Nanobody variants against tryptophan synthase alpha chain

The target was the tryptophan synthase alpha chain (trpA) of Haloarcula marismortui: MGLERAFADEPAFVPYLAAGDPNYEASLEYVEALARGGADVIELGLPFSEPIAEGKTIQNAIVRSLEAGMTPDRFFQFVEDLDVDVPLVCMTYYNLIYQYGEGDSESRSDSENASGETASQGPRPFVEKAAAVGIEGLVVPDLPGEEAGPLRTACDEFDLDLVFIVAPTTKGDRLERMLEQVSGYVYVQARLGVTGAREDVDDATEDSLARLSDWDVPKAVGFGIKTGAHAERIVSAGADGIIVGSALVDIVAEGHENGDSTDAVADRLEAKARELKEGALRGAAERPQPERT

The starting nanobody, numbered sequentially along the chain, was: EVQLVESGGGLVQAGGSLRLSCAASGSTFSDNHMGWYRQAPGKQRVVVAQITSGGSTKHSNSVKGRFTISRDNAKNTVYLQMNSLKPEDTAVYYCARTQYGDYFTWMDHWGQGTQVTVSS

In silico complex, binder last:
Amino acid sequence: MGLERAFADEPAFVPYLAAGDPNYEASLEYVEALARGGADVIELGLPFSEPIAEGKTIQNAIVRSLEAGMTPDRFFQFVEDLDVDVPLVCMTYYNLIYQYGEGDSESRSDSENASGETASQGPRPFVEKAAAVGIEGLVVPDLPGEEAGPLRTACDEFDLDLVFIVAPTTKGDRLERMLEQVSGYVYVQARLGVTGAREDVDDATEDSLARLSDWDVPKAVGFGIKTGAHAERIVSAGADGIIVGSALVDIVAEGHENGDSTDAVADRLEAKARELKEGALRGAAERPQPERT
Amino acid sequence: EVQLVESGGGLVQAGGSLRLSCAASGSTFSDNHMGWYRQAPGKQRVVVAQITSGGSTKHSNSVKGRFTISRDNAKNTVYLQMNSLKPEDTAVYYCARTQYGDYFTWMDHWGQGTQVTVSS
Repeated sequence: MGLERAFADEPAFVPYLAAGDPNYEASLEYVEALARGGADVIELGLPFSEPIAEGKTIQNAIVRSLEAGMTPDRFFQFVEDLDVDVPLVCMTYYNLIYQYGEGDSESRSDSENASGETASQGPRPFVEKAAAVGIEGLVVPDLPGEEAGPLRTACDEFDLDLVFIVAPTTKGDRLERMLEQVSGYVYVQARLGVTGAREDVDDATEDSLARLSDWDVPKAVGFGIKTGAHAERIVSAGADGIIVGSALVDIVAEGHENGDSTDAVADRLEAKARELKEGALRGAAERPQPERT
Repeated sequence: EVQLVESGGGLVQAGGSLRLSCAASGSTFSDNHMGWYRQAPGKQRVVVAQITSGGSTKHSNSVKGRFTISRDNAKNTVYLQMNSLKPEDTAVYYCARTQYGDYFTWMDHWGQGTQVTVSS
């Protein structure tokens, strides 16, 4: 039973942080604080230098981590160094996953492979290492469903879940093909009103949840969730969990800019995590009681 | 339903230029971010350039100074002007509608792609 177990008994809280922001040691404490605050799954961003990250908040977090020395191999050590009991998910982009298998010249020992050319092993080396250090799932935002076959195969081999993103425009045969490959949970893109001015779930988000209602995969909703009240409304509207990123990354960024101690920032992260988890729990209590068979 | 149709690809000699176009339909184009991506034979698809709904642009380091992404909201079209082309630019070029999530970027719609071949 993979990541679905985190959604089985109550709504899941799924925080995100960029691993190694602002540095290796502080980031370990911050992730552990999120676990203490009630995280059910933690998504760890594996930083990369390509120009795809959204907004300055996330871009700056990635830059801080990279400048402090984060690399894929250090990320795997970071996962091994974490002292948490909750499932860990890696969020990164497919190019980095694929390149991991190409850049390891030490794996080309003469006794192993004499070909020496650029033939990539594809995503398998990354997935194998991720599984070995205890990662239980991957989120790969730039990978189209129709091209996910090699990654799906590697994830199946090493028993990792592969999480896909559903947008309001994800419909029909595309949605069905994506859901045939998804495991663990589905990331449902949300809106909490126009430009964040409203705090209610918009019609497009409710439509997405309704389209997914016939599928057993857990629906975790993300984007713009900053408070327990946001979490409450999302779960009340039918989400099985909430995914929160930028609100937590902002706490790390502000602490760093202000020169706050690691303990002070960790305390704020734990408190925010608790607020969000408690909001999700309130939202579940407001829903009509599901069937009791 | 959103549809993205690329055009403008073809065979060109090294040092030459091409202009790719991507016509979008079925949505409010002016509110969307757009991007150009490419996939060389035997390689994974990678970002070339992105443009926000407000017109801000980013280009990958491999194409900076040679390629320019632009958009015309009145025509629901995004462009990629490719100058000083090199054989390594040979790829299928894809237009995509880019969505910014809370802490990541993804592409919710892709075009069919247009082949660009740069001969020496």

All structures and effects on binding described here were predicted by computation, not measured.

Trial 1. Lys58His changed a CDR2 residue of the binder that only grazed target Ala53 and Gln59. Predicted affinity was about the same, and the starting sequence remained the working design. The histidine lay against target Pro51, Ile52 and Ala53 and hydrogen-bonded to the Pro51 backbone. Losses elsewhere, including the bond from binder Arg97 to target Thr169, may have offset these gains.

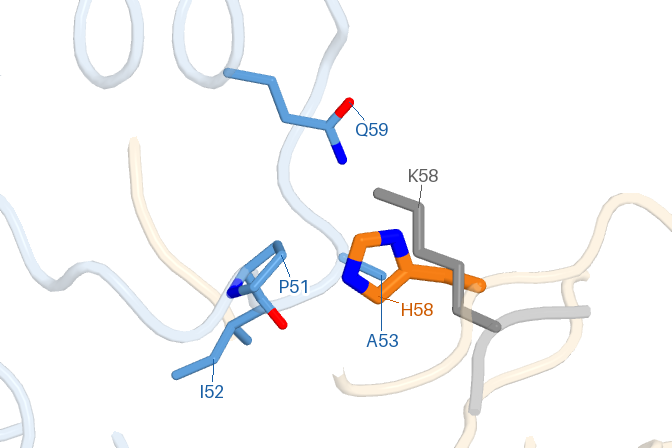
Lys58His beside target Pro51, Ile52, Ala53 and Gln59, with the old side chain gray, the new one orange and target residues blue. Throughout, dashed lines are the polar contacts of just the one model drawn; some don't hold up in repeat predictions, and the text doesn't count them.

Trial 2. Phe104Gly + Asp108His altered CDR3. Phe104 had packed against target Met91, Pro141, Ile165 and Tyr187, while Asp108 had hydrogen-bonded to target Thr169 and, through its backbone, Arg174. The variant ranked far lower and was dropped. It could not be placed reliably on the target, so its contacts were unknown. Emptying a hydrophobic pocket was a plausible cause, although either mutation could have contributed.

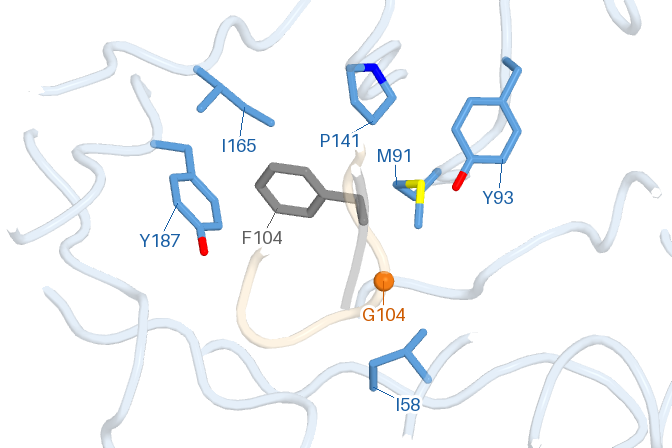
Phe104Gly with target Ile58, Met91, Tyr93, Pro141, Ile165 and Tyr187.

Trial 3. Phe104Glu + Asp108His replaced the same pocket-filling ring and hydrogen-bonding aspartate. The pair was computed to be strongly unfavorable and was discarded. Again no dependable binding geometry emerged. Burying a carboxylate among nonpolar groups is generally costly, but the accompanying histidine prevented assigning the loss to position 104 alone.

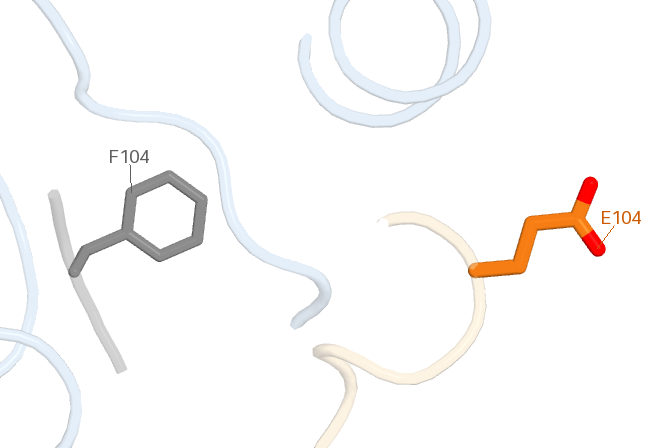
Phe104Glu, with the earlier binder superimposed on the new pose.

Trial 4. Arg97Leu replaced a CDR3 arginine that had touched and hydrogen-bonded to target Thr169. Predicted affinity was far lower, so arginine stayed. The modelled complex was too uncertain to interpret. Since that hydrogen bond had disappeared without a net penalty in trial 1, the arginine may have mattered for another reason, such as supporting the loop's shape.

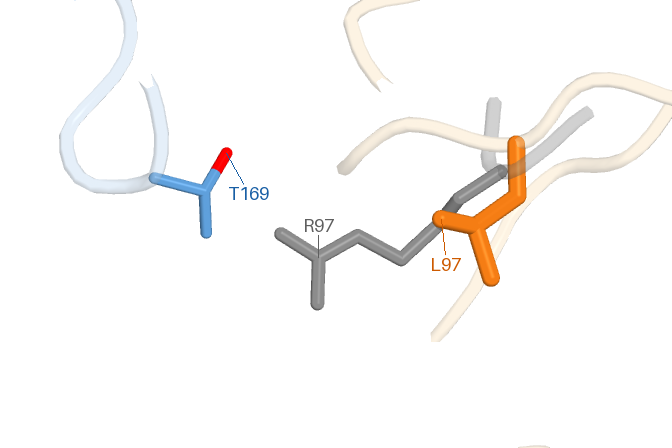
Arg97Leu with target Thr169.

Trial 5. Tyr103Leu + Thr105Phe changed both neighbors of binder Phe104. Tyr103 had sat among target Tyr16, Ile58, Met91, Tyr187, Ile243 and Gly245 and hydrogen-bonded to Glu43; Thr105 had touched target Ile52 and bonded through its backbone to Tyr93. This combination ranked lower and was set aside. Phe105 spread over more of the target, but Leu103 no longer reached target Glu43, Ile58 or Ile243. Losing a ring with a polar tip probably outweighed the added packing, though the mutations were not separated.

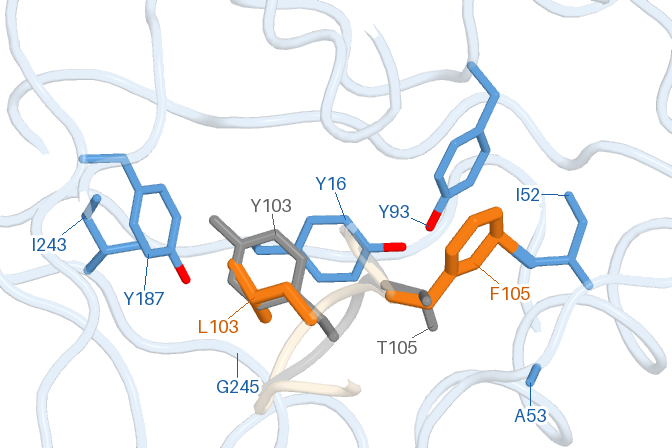
Tyr103Leu + Thr105Phe with target Tyr16, Ile52, Ala53, Tyr93, Tyr187, Ile243 and Gly245.

Trial 6. Gln99Tyr + Trp106Leu replaced a CDR3 glutamine with no lasting target contact and a tryptophan resting on target Pro141, Ile165, Ala167 and Gln189. Predicted affinity was higher, and both mutations entered the working design. Tyr99 packed against target Ala167, Pro168 and Thr169, while Leu106 retained Pro141 and Ile165. The new ring may have added buried surface while leucine preserved hydrophobic contact, but neither could be credited alone.

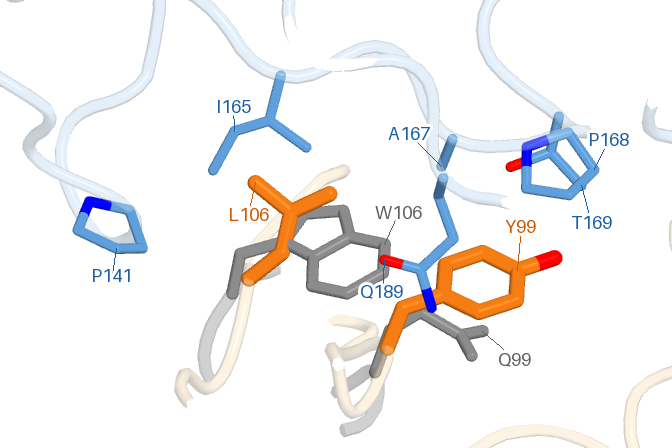
Gln99Tyr + Trp106Leu with target Pro141, Ile165, Ala167, Pro168, Thr169 and Gln189.

Trial 7. Gln50Ala + Thr105Met involved a CDR2 glutamine that skimmed target Pro51, Ile52 and Ala53, and a CDR3 threonine now hydrogen-bonded to the target's Ala53 backbone and to Tyr93. The ranking hardly moved, and neither mutation was kept. Ala50 made no persistent contact, whereas Met105 leaned on target Ala53 and kept its backbone bond to Tyr93. A bond made by the main chain can survive a side-chain swap, which may explain the tolerance.

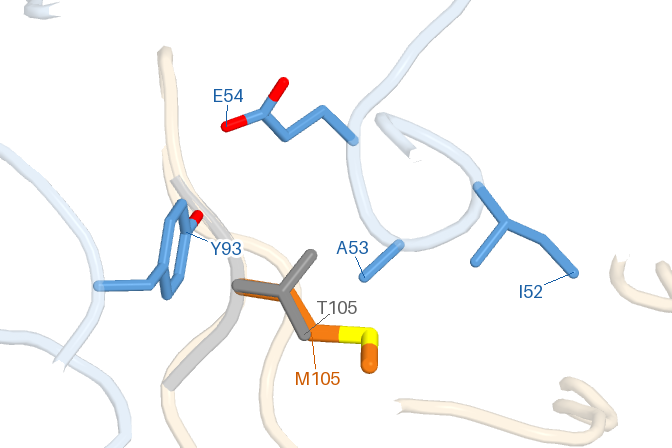
Thr105Met with target Ile52, Ala53, Glu54 and Tyr93.

Trial 8. Asp108Gln removed the charge from the binder residue bonded to target Thr169 and Arg174. It was computed to be roughly neutral, and aspartate was retained. Glutamine preserved both hydrogen bonds and added one to target Thr170, while binder Trp110 lost contact with target Pro144. Hydrogen bonding therefore seemed sufficient here, without a negative charge.

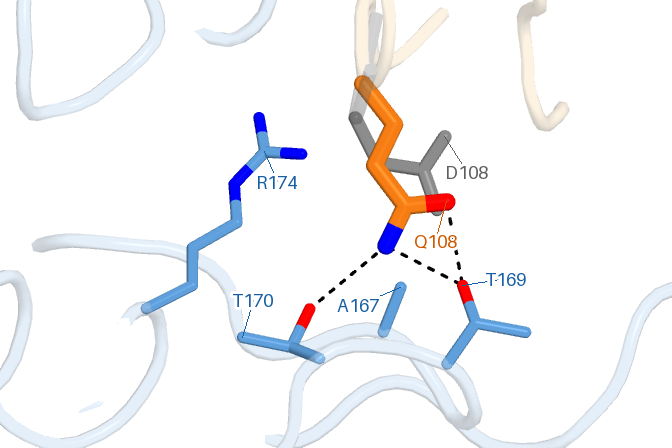
Asp108Gln with target Ala167, Thr169, Thr170 and Arg174.

Trial 9. Gln50Val + His59Tyr altered CDR2, where Gln50 had only brushed target residues 51 to 53 and His59 had no stable target partner. The variant ranked higher and became the working design. Val50 settled against target Ala53, and Tyr59 just reached Ile52. New backbone hydrogen bonds ran from binder Asn61 to target Glu50 and from binder Thr105 to target Glu54. Together, the mutations may have seated this target loop more snugly.

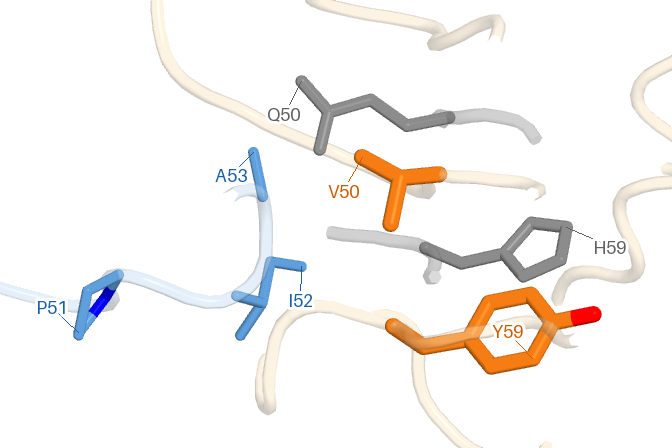
Gln50Val + His59Tyr with target Pro51, Ile52 and Ala53.

Trial 10. Leu106Val shortened the CDR3 side chain lying against target Pro141 and Ile165. Predicted affinity was lower, and leucine stayed. Valine touched the same residues, so the local contacts did not explain the result. Elsewhere, the salt bridge from binder Arg45 to target Glu147 and the backbone bond from binder Asn61 to target Glu50 disappeared. Perhaps the binder had shifted to accommodate the shorter reach.

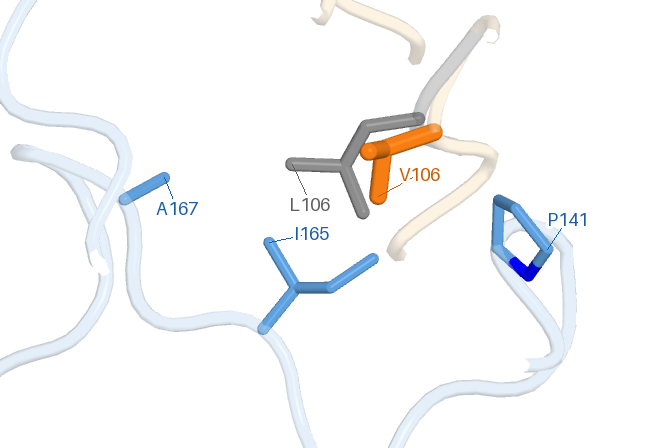
Leu106Val with target Pro141, Ile165 and Ala167.

Trial 11. Met107Phe replaced a CDR3 methionine that had contacted target Asp142 and shared a main-chain hydrogen bond with Pro141. The mutation was computed to be strongly favorable and joined the working design. Phenylalanine packed against target Tyr93 as well as Asp142, and binder Val46, Val50 and Leu106 gained contacts with target Asn95, Ile52 and Ala167, respectively. A broad, rigid ring probably suited the surface beside Tyr93 better than flexible methionine did.

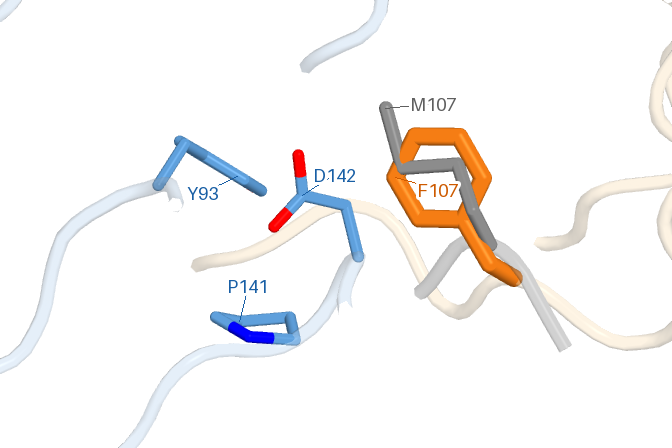
Met107Phe with target Tyr93, Pro141 and Asp142.

Trial 12. Tyr103His + Leu106Ile changed the binder's pocket tyrosine, bonded to target Glu43, and the leucine now touching target Ala167. Predicted affinity was essentially unchanged, and the working design stood. His103 kept the Glu43 bond and much of the packing, while Ile106 met target Gln189. Set against the leucine of trial 5, this suggested that position 103 benefited from a ring able to hydrogen-bond to the carboxylate.

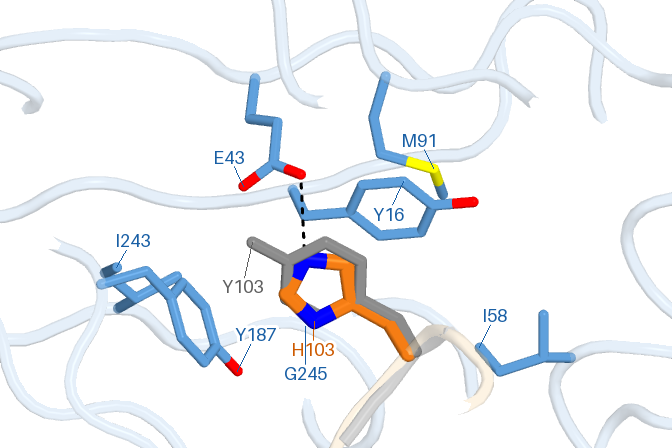
Tyr103His with target Tyr16, Glu43, Ile58, Met91, Tyr187, Ile243 and Gly245.

Trial 13. Phe104Leu exchanged the binder ring contacting target Pro141, Ile165 and Tyr187 for an aliphatic side chain. It ranked lower and was not adopted. Leucine reached all those partners and Met91 too, although hydrogen bonds from binder Lys58 to target Gln59 and binder Tyr100 to target Gln189 were lost. The larger, flat ring probably filled the pocket better, even with similar neighbors.

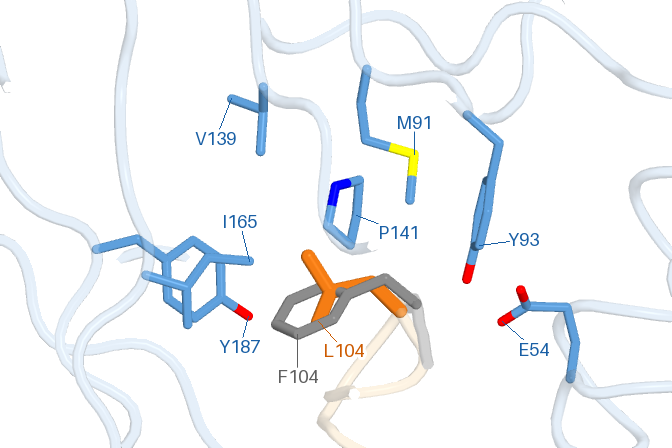
Phe104Leu with target Glu54, Met91, Tyr93, Val139, Pro141, Ile165 and Tyr187.

Trial 14. Lys58Val + Phe104Gly removed that same ring, along with a CDR2 lysine that now touched target Ile52 and hydrogen-bonded to Gln59. Predicted affinity was far lower, and both mutations were rejected. Val58 kept only the Ile52 contact. Gly104 made a backbone bond to target Glu54 but none of the former packing. The vacated pocket was the likelier cause, given trial 13, though the lysine's lost bond may have contributed.

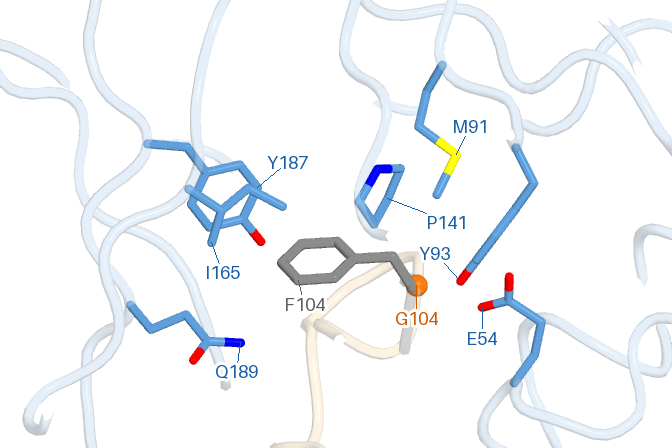
Phe104Gly with target Glu54, Met91, Tyr93, Pro141, Ile165, Tyr187 and Gln189.

The best design overall came from trial 11 and carried Gln50Val + His59Tyr + Gln99Tyr + Trp106Leu + Met107Phe. It ranked far higher than the start, with a confidently predicted interface. Its sequence was: EVQLVESGGGLVQAGGSLRLSCAASGSTFSDNHMGWYRQAPGKQRVVVAVITSGGSTKYSNSVKGRFTISRDNAKNTVYLQMNSLKPEDTAVYYCARTYYGDYFTLFDHWGQGTQVTVSS

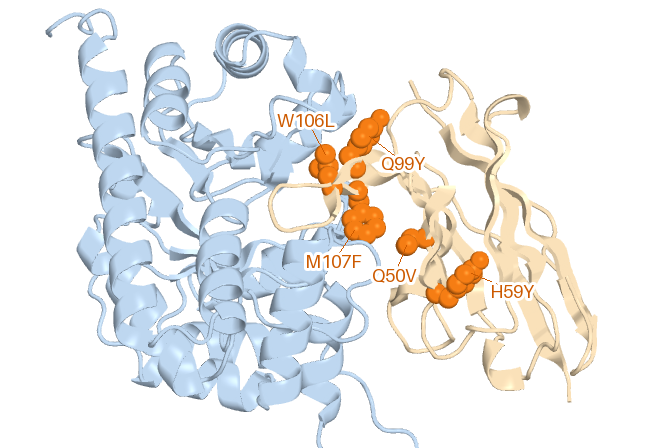
The whole final complex, with the target pale blue, the binder pale orange and side chains that differ from the start as orange spheres.

The predictions favored an interface carried mainly by CDR3, with aromatic side chains at its center. Binder position 104 preferred phenylalanine against target Pro141, Ile165 and Tyr187, as did position 107 against target Tyr93 and Asp142. Position 103 suited a polar ring, tyrosine or histidine, bonded to target Glu43. Leucine at 106 outranked valine, and isoleucine was tolerated in a paired change.

Around this core, binder Asp102, which was never varied, hydrogen-bonded to target Gly245 and Ser246, and either aspartate or glutamine at 108 satisfied target Thr169. Binder Tyr99 with Leu106, and Val50 with Tyr59, were favored as pairs. The framework also took part, with Gln44 against target Tyr94, Asn95 and Tyr98, and Arg45 paired with target Glu147.

The predictions argued against shrinking Phe104 or Leu106 of the binder and against replacing its Arg97 with leucine, even though that arginine had no steady target contact in the final model. With less certainty, because the mutations came in pairs, they also disfavored a charge at 104 and a purely aliphatic side chain at 103.